Biochemist: The target is large ribosomal subunit protein eL30 from Archaeoglobus fulgidus: MTEVETIIKTVLKTGGYRLGSKSTLKSLRNGEAKAVIVASNCPEEVLEKIKSYDVKILVYNGTNMELGALCGKPFSVAAMAITEEI

The starting design is a nanobody of 120 residues: QVQLVESGGGLVQAGGSLRLSCAASGSNTSDLNFGWYRQAPGKQRELVAAIEVSGSTHYGDFVKGRFTISRGNAKNTVYLQMNSLSVEDTAVYYCAAVRDYTSPNARMYWGQGTQVTVSS

This is the structural model for those sequences.
């Protein structure tokens, strides 16, 4: 299990995350996000908006569908916010 | 370790209704989160609806209240009630499932699909 996958599994247990591009951008605007994880195929528009914040960005080595499945969701996740210190 | 079998597809007139079913079999099917996807020729597969173990539901924007996902009492069956169908809803509909996040195996299970054809 990679470092990024370990972080994801950890925050899924603690609850310190937000799933999805809209929730991630909201978390960044509100100052909640400590880091952001993006799928390898995250749309460029979404990635550029995330980059406009001073935040650590980690890349999950898999598609948005695979990131969704890793999070136990039957829908795609292009980005997720981490709301606790890592 | 999970098999999904869809049923209920077919030909229906525009404005009509159709109910899709998905039966899950295999080990420990009670902790599955389910989704319905669809794919029209030449298009990418897109989410129609999802239902989590908690009962929380999600719908694609194009659904606009016309479809309802629900879970059977046995918890290994999921339904998609499709109302007010239009030609744009013509596609192969796939059942999908994934185990809750506590599973070490983060994978999506897929059914074979069921064809829905809406004629005008």
């Amino acid at each position: 299990m990679t470092e990024v996958e370990t972080i994801i599994k950890t925050v899924l247990k603690t609850g310190g995350y937000r799933l999805g591009s809209k929730s991630t951008l909201k978390s960044l605007r509100n100052g909640e996000a400590k880091a952001v994880i993006v799928a390898s195929n995250c749309p460029e528009e979404v990635l550029e908006k995330i980059k406009s914040y001073d935040v650590k960005i980690l890349v999950y080595n898999g598609t948005n569908m695979e990131l969704g499945a890793l999070c136990g969701k039957p829908f795609s996740v292009a980005a997720m916010a981490i709301t606790e210190e890592i | 370790q999970v098999q999904l079998v869809e049923s209920g597809g077919g030909l229906v007139q525009a404005g009509g209704s159709l109910r899709l079913s998905c039966a899950a079999s295999g080990s420990n099917t009670s902790d599955l989160n389910f989704g319905w996807y669809r794919q029209a020729p030449g298009k990418q597969r897109e989410l129609v609806a999802a239902i989590e173990v908690s009962g929380s539901t999600h719908y694609g924007d194009f659904v606009k209240g016309r479809f309802t996902i629900s879970r059977g009492n046995a918890k290994n069956t999921v339904y998609l009630q499709m109302n007010s169908l239009s030609v744009e809803d013509t596609a192969v509909y796939y059942c999908a499932a994934v185990r809750d996040y506590t599973s070490p195996n983060a994978r999506m299970y897929w059914g074979q699909g069921t064809q829905v054809t809406v004629s005008s």

How does it sit on the target?

Structural biologist: The structures, and every verdict on whether binding rises, falls or holds, are computed rather than measured. Numbering runs sequentially along each chain, without an antibody scheme.

The binder's V98, in CDR3, rests against target helix residue A69 and loop residues G72, K73 and P74. In CDR1, N33 hydrogen-bonds to the backbone of target G72 and touches P74. In CDR2, E52 forms a salt bridge with target K73, and H58 meets target F75. Framework residues Y37 and W110 lie against target M65, with Y37 also hydrogen-bonding to the backbone of target P74.

Biochemist: Would mutating the binder from Y to F at position 101 help or hurt the interaction?

Structural biologist: Y101, in CDR3, contacts target L12 and K13 and has a backbone hydrogen bond with K9. The prediction is neither, really, so the starting design stays. F101 only grazes target G72, while binder T102 gains contact with target C71. The loop may be trading one set of contacts for another.

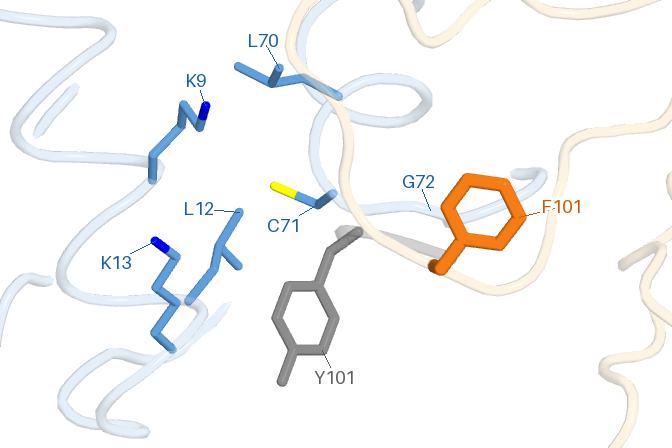
Y to F at position 101 near target K9, L12, K13 and G72, with the old side chain gray, the new one orange and target residues blue. Only one of the repeated predictions is pictured each time, with dashes for its possible hydrogen bonds; some don't hold up in repeat predictions, and the text doesn't count them.

Biochemist: Which direction does binding move with R to P at position 99, D to L at 100 and M to V at 108?

Structural biologist: All are in CDR3, where R99 and D100 brush target G72 and M108 rests on target P74. Predicted binding moves downward, and the mutations are dropped. No reliable pose emerges. Proline could strain the loop, or valine could fall short of P74, but their effects can't be separated.

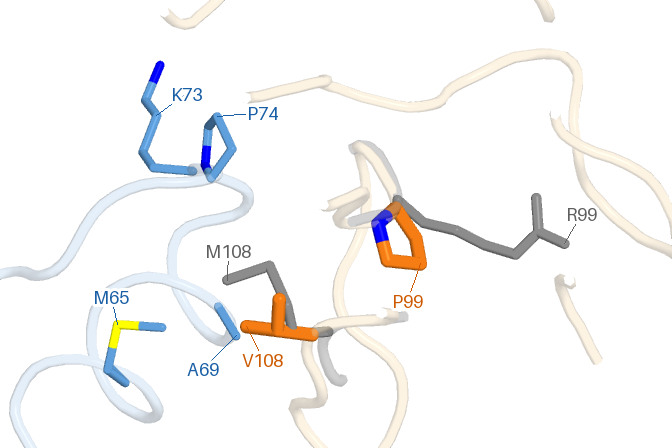
M to V at position 108 and R to P at 99, with target M65, A69, K73 and P74.

Biochemist: Is the variant with A to M at position 106 worse at binding than the best design so far?

Structural biologist: A106, in CDR3, sits against target L70. Yes, it is predicted to be worse, so alanine stays. The variant's placement is uncertain, but a long methionine may not fit where a methyl group meets the helix.

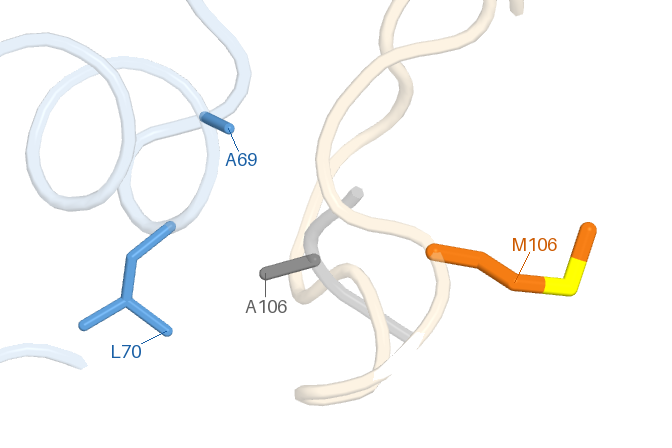
A to M at position 106, overlaid on the earlier pose beside target A69 and L70.

Biochemist: How would you categorise F to M at position 34: affinity-enhancing, reducing or neutral?

Structural biologist: F34, in CDR1, has only a glancing contact with target P74. The mutation is computed to be affinity-reducing and isn't kept. There is no dependable pose, and so faint a contact doesn't explain the loss. The ring may support the nanobody's own fold.

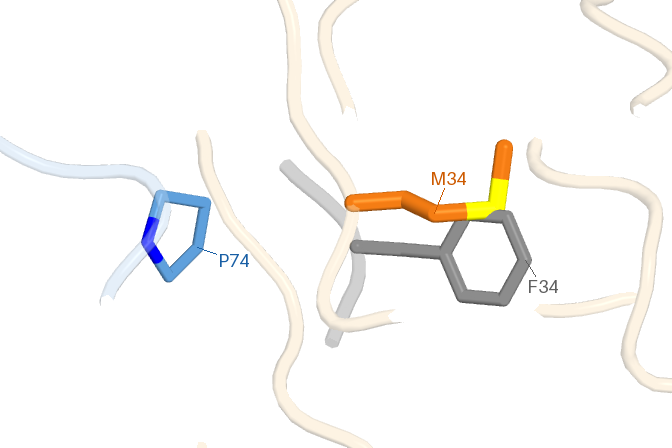
F to M at position 34, with target P74.

Biochemist: Would T to Y at position 102 help or hurt?

Structural biologist: T102, in CDR3, has no consistent contact with the target. The mutation is predicted to help, and this becomes the best design so far. Y102 lies against target I8, K9, L12 and L70. Its broad ring probably covers a largely hydrophobic patch that threonine is too short to reach.

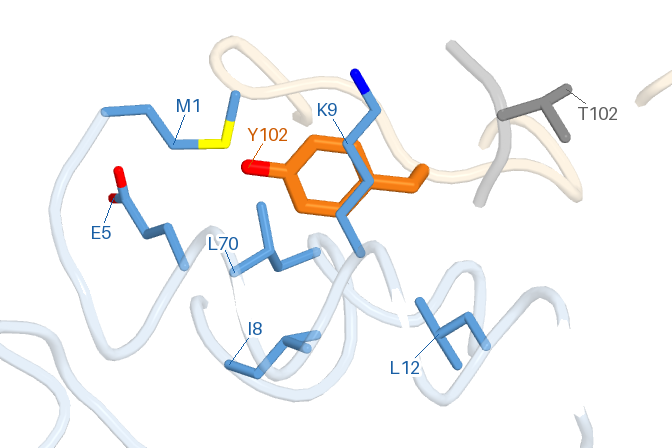
T to Y at position 102, with the old binder overlaid on the new pose near target I8, K9, L12 and L70.

Biochemist: Which way does binding go with F to V at position 34, S to I at 103 and P to I at 104?

Structural biologist: In the Y102 design, F34 skims target P74, while S103 and P104 in CDR3 skim target L70. Modelled binding goes sharply downward, so none is retained. The variant has no convincing pose. Losing the ring at 34 or reshaping the loop beside Y102 could each be responsible.

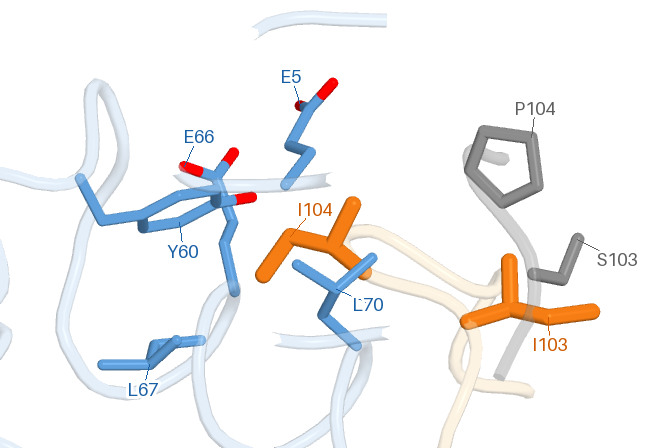
P to I at position 104 and S to I at 103, overlaid on the earlier pose near target E66, L67 and L70.

Biochemist: Does V to H at position 98 make a worse binder than the best design so far?

Structural biologist: V98 nestles among target A69, G72, K73 and P74. Yes, the prediction is far worse, and valine stays. The new contacts can't be assigned with confidence, but histidine is larger and more polar, which probably suits this snug site poorly.

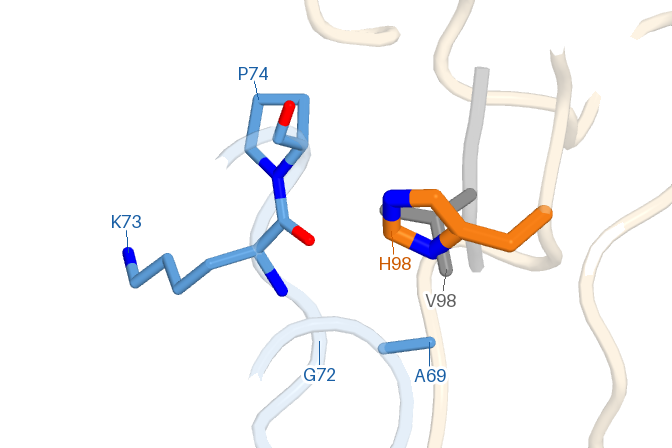
V to H at position 98, with target A69, G72, K73 and P74.

Biochemist: Categorise the round combining V to S at position 98, Y to D at 102 and P to G at 104.

Structural biologist: V98 fills that same site, Y102 covers the patch around target L12, and P104 lightly touches target L70. The set is predicted to be strongly affinity-reducing and is discarded. No trustworthy pose results. It strips away nonpolar surface and may loosen CDR3, though no single mutation can be blamed.

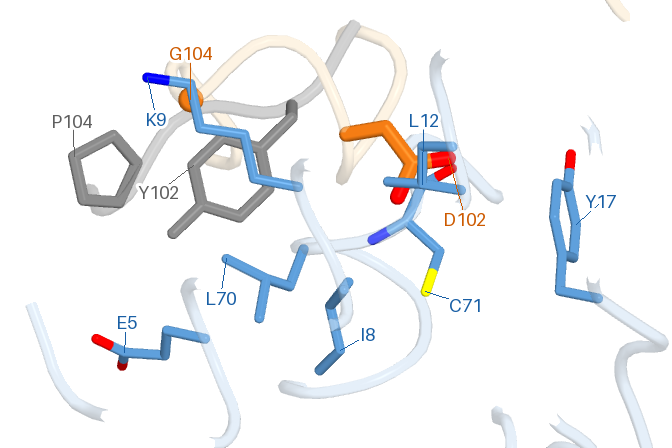
Y to D at position 102 and P to G at 104, overlaid on the earlier pose near target I8, K9, L12 and L70.

Biochemist: Would N to I at position 28, A to G at 106 and M to F at 108 help or hurt?

Structural biologist: N28, in CDR1, makes no lasting contact. A106 now rests on target A69, and M108 on target M65 and P74. Neither, really: computed binding is about the same, so the best design so far stands. I28 still makes no steady contact, and G106 only brushes target E66, A69 and L70. F108 keeps methionine's partners and adds target A69, while binder S103 gains a hydrogen bond with target L70, backbone to backbone. Gains and losses may be cancelling.

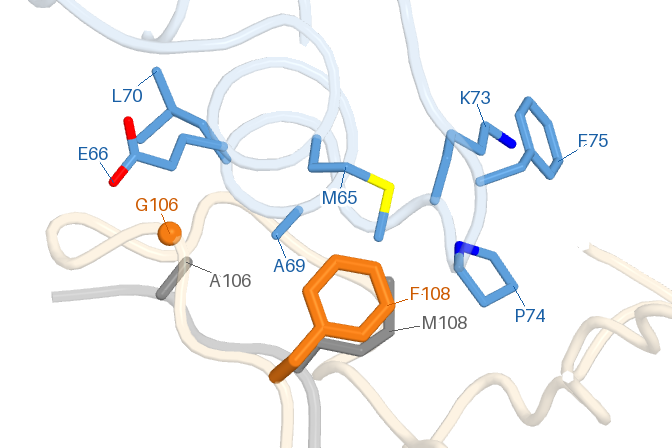
M to F at position 108 and A to G at 106, with target M65, A69, L70 and P74.

Biochemist: Which direction does binding move with Y to R at position 101?

Structural biologist: With Y102 in place, Y101 merely grazes target G72. Predicted binding moves steeply downward, so tyrosine remains. There is no reliable pose, and the old contact offers little explanation. Since phenylalanine is tolerated in the starting design, an aromatic ring here may help organise CDR3.

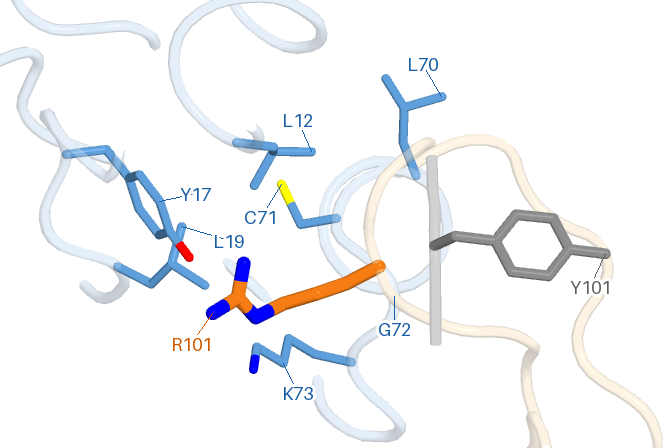
Y to R at position 101, overlaid on the earlier pose near target L12, C71, G72 and K73.

Biochemist: Is binding worse with F to H at position 34, S to D at 103 and P to S at 104?

Structural biologist: F34 has its faint contact with target P74, as S103 and P104 do with target L70. Yes, it is modelled as far worse, and the set is dropped. The binder adopts a different pose. H34 still skims target P74, but D103 brushes target R18 and S23, and S104 lies against R18. These polar replacements may together undermine the original arrangement.

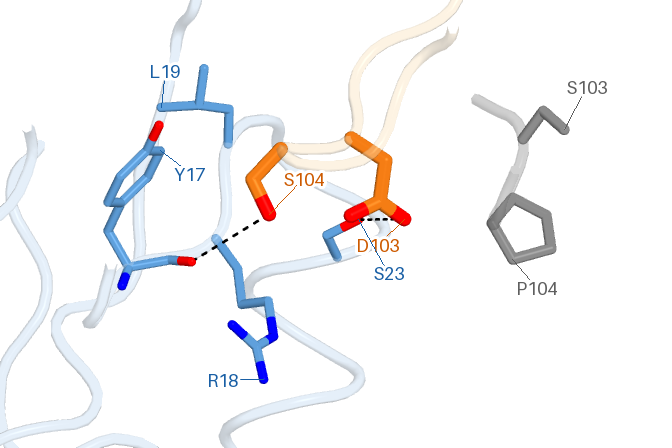
P to S at position 104 and S to D at 103, with the old binder overlaid on the new pose near target R18 and S23.

Biochemist: How would you categorise M to F at position 108 on its own?

Structural biologist: M108 contacts target M65 and P74. The mutation is predicted to be strongly affinity-enhancing and is carried forward with Y102. F108 holds both contacts and adds target A69, so the rigid ring probably fills the space between helix and loop more fully. That suggests its companions in the earlier round offset the benefit. Glycine at binder position 106 is the likelier cause, being at the interface, but it isn't tested alone.

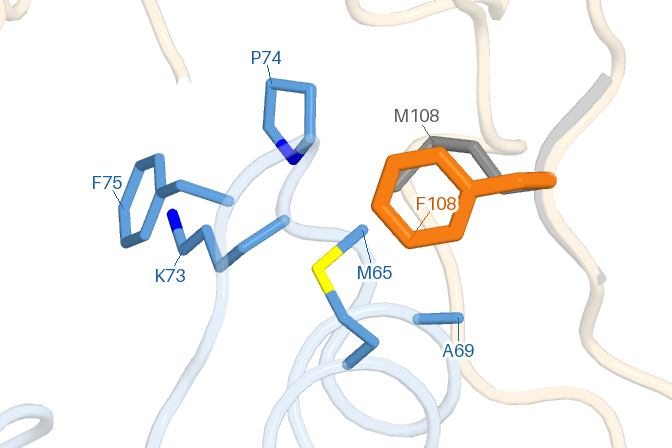
M to F at position 108, with target M65, A69, P74 and F75.

Biochemist: Would V to Y at position 98 help or hurt?

Structural biologist: V98 sits between target A69 and the loop from G72 to P74. Tyrosine is expected to hurt binding badly, and valine is kept. No credible pose emerges. Taken with histidine, and more tentatively serine, this suggests the site needs a side chain that is both compact and nonpolar.

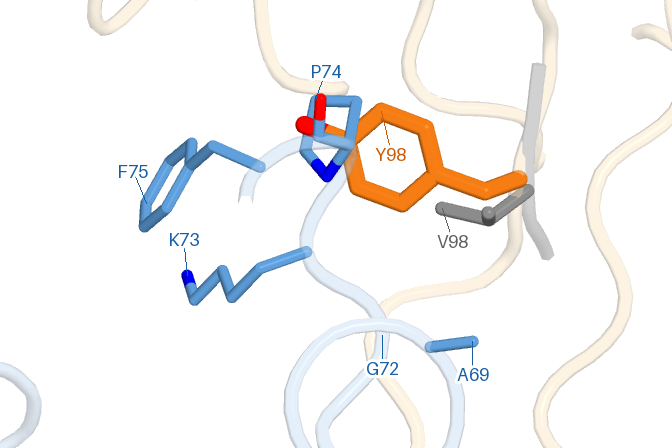
V to Y at position 98, overlaid on the earlier pose near target A69, G72, K73 and P74.

Biochemist: Where does binding go with N to S at position 33, R to Y at 99 and D to S at 100?

Structural biologist: N33 touches target P74 and hydrogen-bonds to the backbone of target G72, a residue that binder R99 and D100 only graze. Predicted binding goes upward, and all three join the best design so far. S33 keeps the P74 contact without the hydrogen bond. Y99 brushes target A69 and G72, S100 brushes G72, and binder F108 now reaches target F75. The binder may settle more closely around that ring, but the credit belongs to the set.

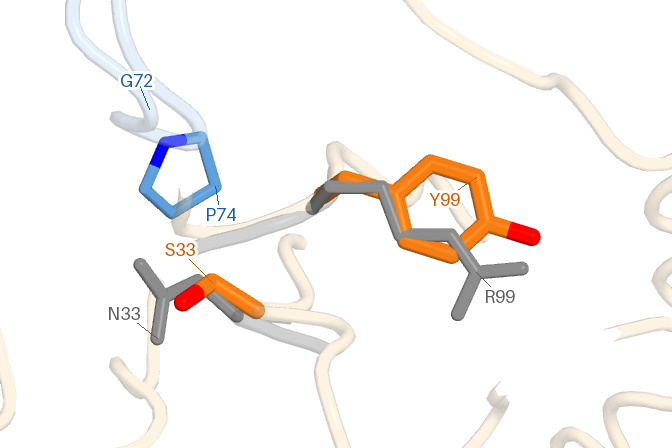
N to S at position 33 and R to Y at 99, with target G72 and P74.

Biochemist: Is the variant with A to D at position 106 worse than that design?

Structural biologist: A106 lies against target A69 and L70. Yes, it is computed to be far worse, so alanine stays. D106 hardly touches either residue, binder V98 loses target G72, and binder F108 loses target F75. A carboxylate is costly to bury against nonpolar side chains, and it probably disturbs the neighbouring packing too.

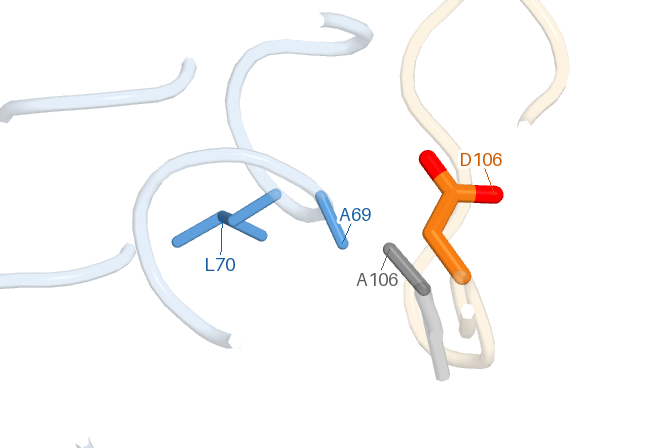
A to D at position 106, with target A69 and L70.

Biochemist: Which category fits P to N at position 104?

Structural biologist: P104 makes marginal contact with target L70. The prediction is affinity-neutral, and proline is retained. N104 just grazes target M1. The position seems peripheral, so losing proline may not by itself explain the earlier combined rounds.

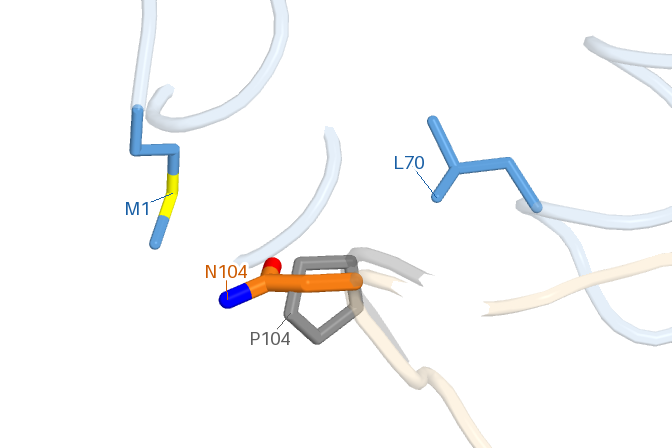
P to N at position 104, with target M1 and L70.

Biochemist: Would R to P at position 107 help or hurt?

Structural biologist: R107, in CDR3, only skims target A69. Proline is predicted to hurt greatly, so arginine stays. P107 has no stable target contact, and its neighbours suffer: A106 loses target A69 and L70, and F108 loses target F75. Proline restricts the backbone and lacks an amide hydrogen, so it probably distorts the segment that positions both.

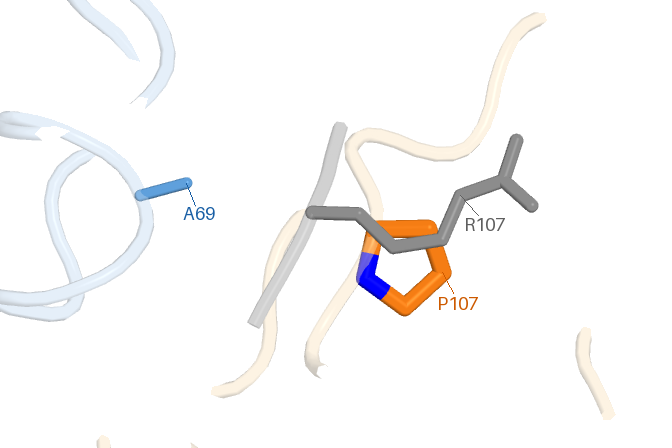
R to P at position 107, with target A69.

Biochemist: Which design is best overall?

Structural biologist: It carries N to S at position 33, R to Y at 99, D to S at 100, T to Y at 102 and M to F at 108. It is predicted to bind far better than the start, with a confidently modelled interface.

Its sequence is: QVQLVESGGGLVQAGGSLRLSCAASGSNTSDLSFGWYRQAPGKQRELVAAIEVSGSTHYGDFVKGRFTISRGNAKNTVYLQMNSLSVEDTAVYYCAAVYSYYSPNARFYWGQGTQVTVSS

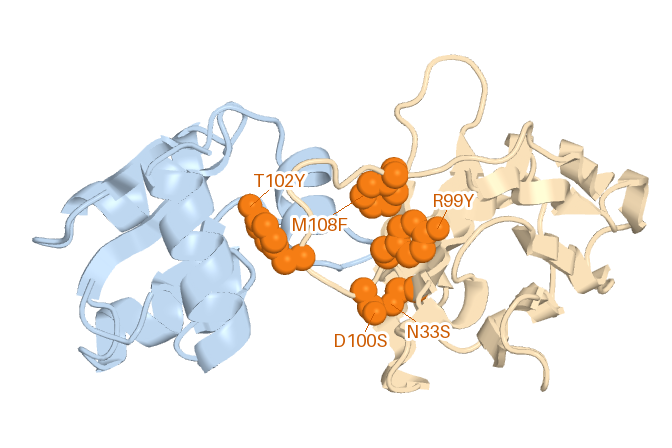
The whole final complex, with the target pale blue, the binder pale orange and side chains that differ from the start as orange spheres.

Biochemist: So what does this target want from a binder?

Structural biologist: The predictions favor aromatic rings at two binder positions: Y102 against target K9, L12 and L70, and F108 across target M65, A69, P74 and F75. They favor small nonpolar side chains where the fit looks close, with V98 at the loop from G72 to P74 and A106 against helix residues A69 and L70 of the target.

Around these, binder Y37 and W110 cover target M65, E52 pairs with target K73, and H58 meets target F75, though no mutation tests their importance. Binder S33, Y99 and S100 are favored only as a group.

The predictions argue against bulk at binder position 98, a long or negatively charged side chain at 106, arginine at 101 and proline at 107. They also favor keeping F34, a reminder that a residue can matter while scarcely touching the target.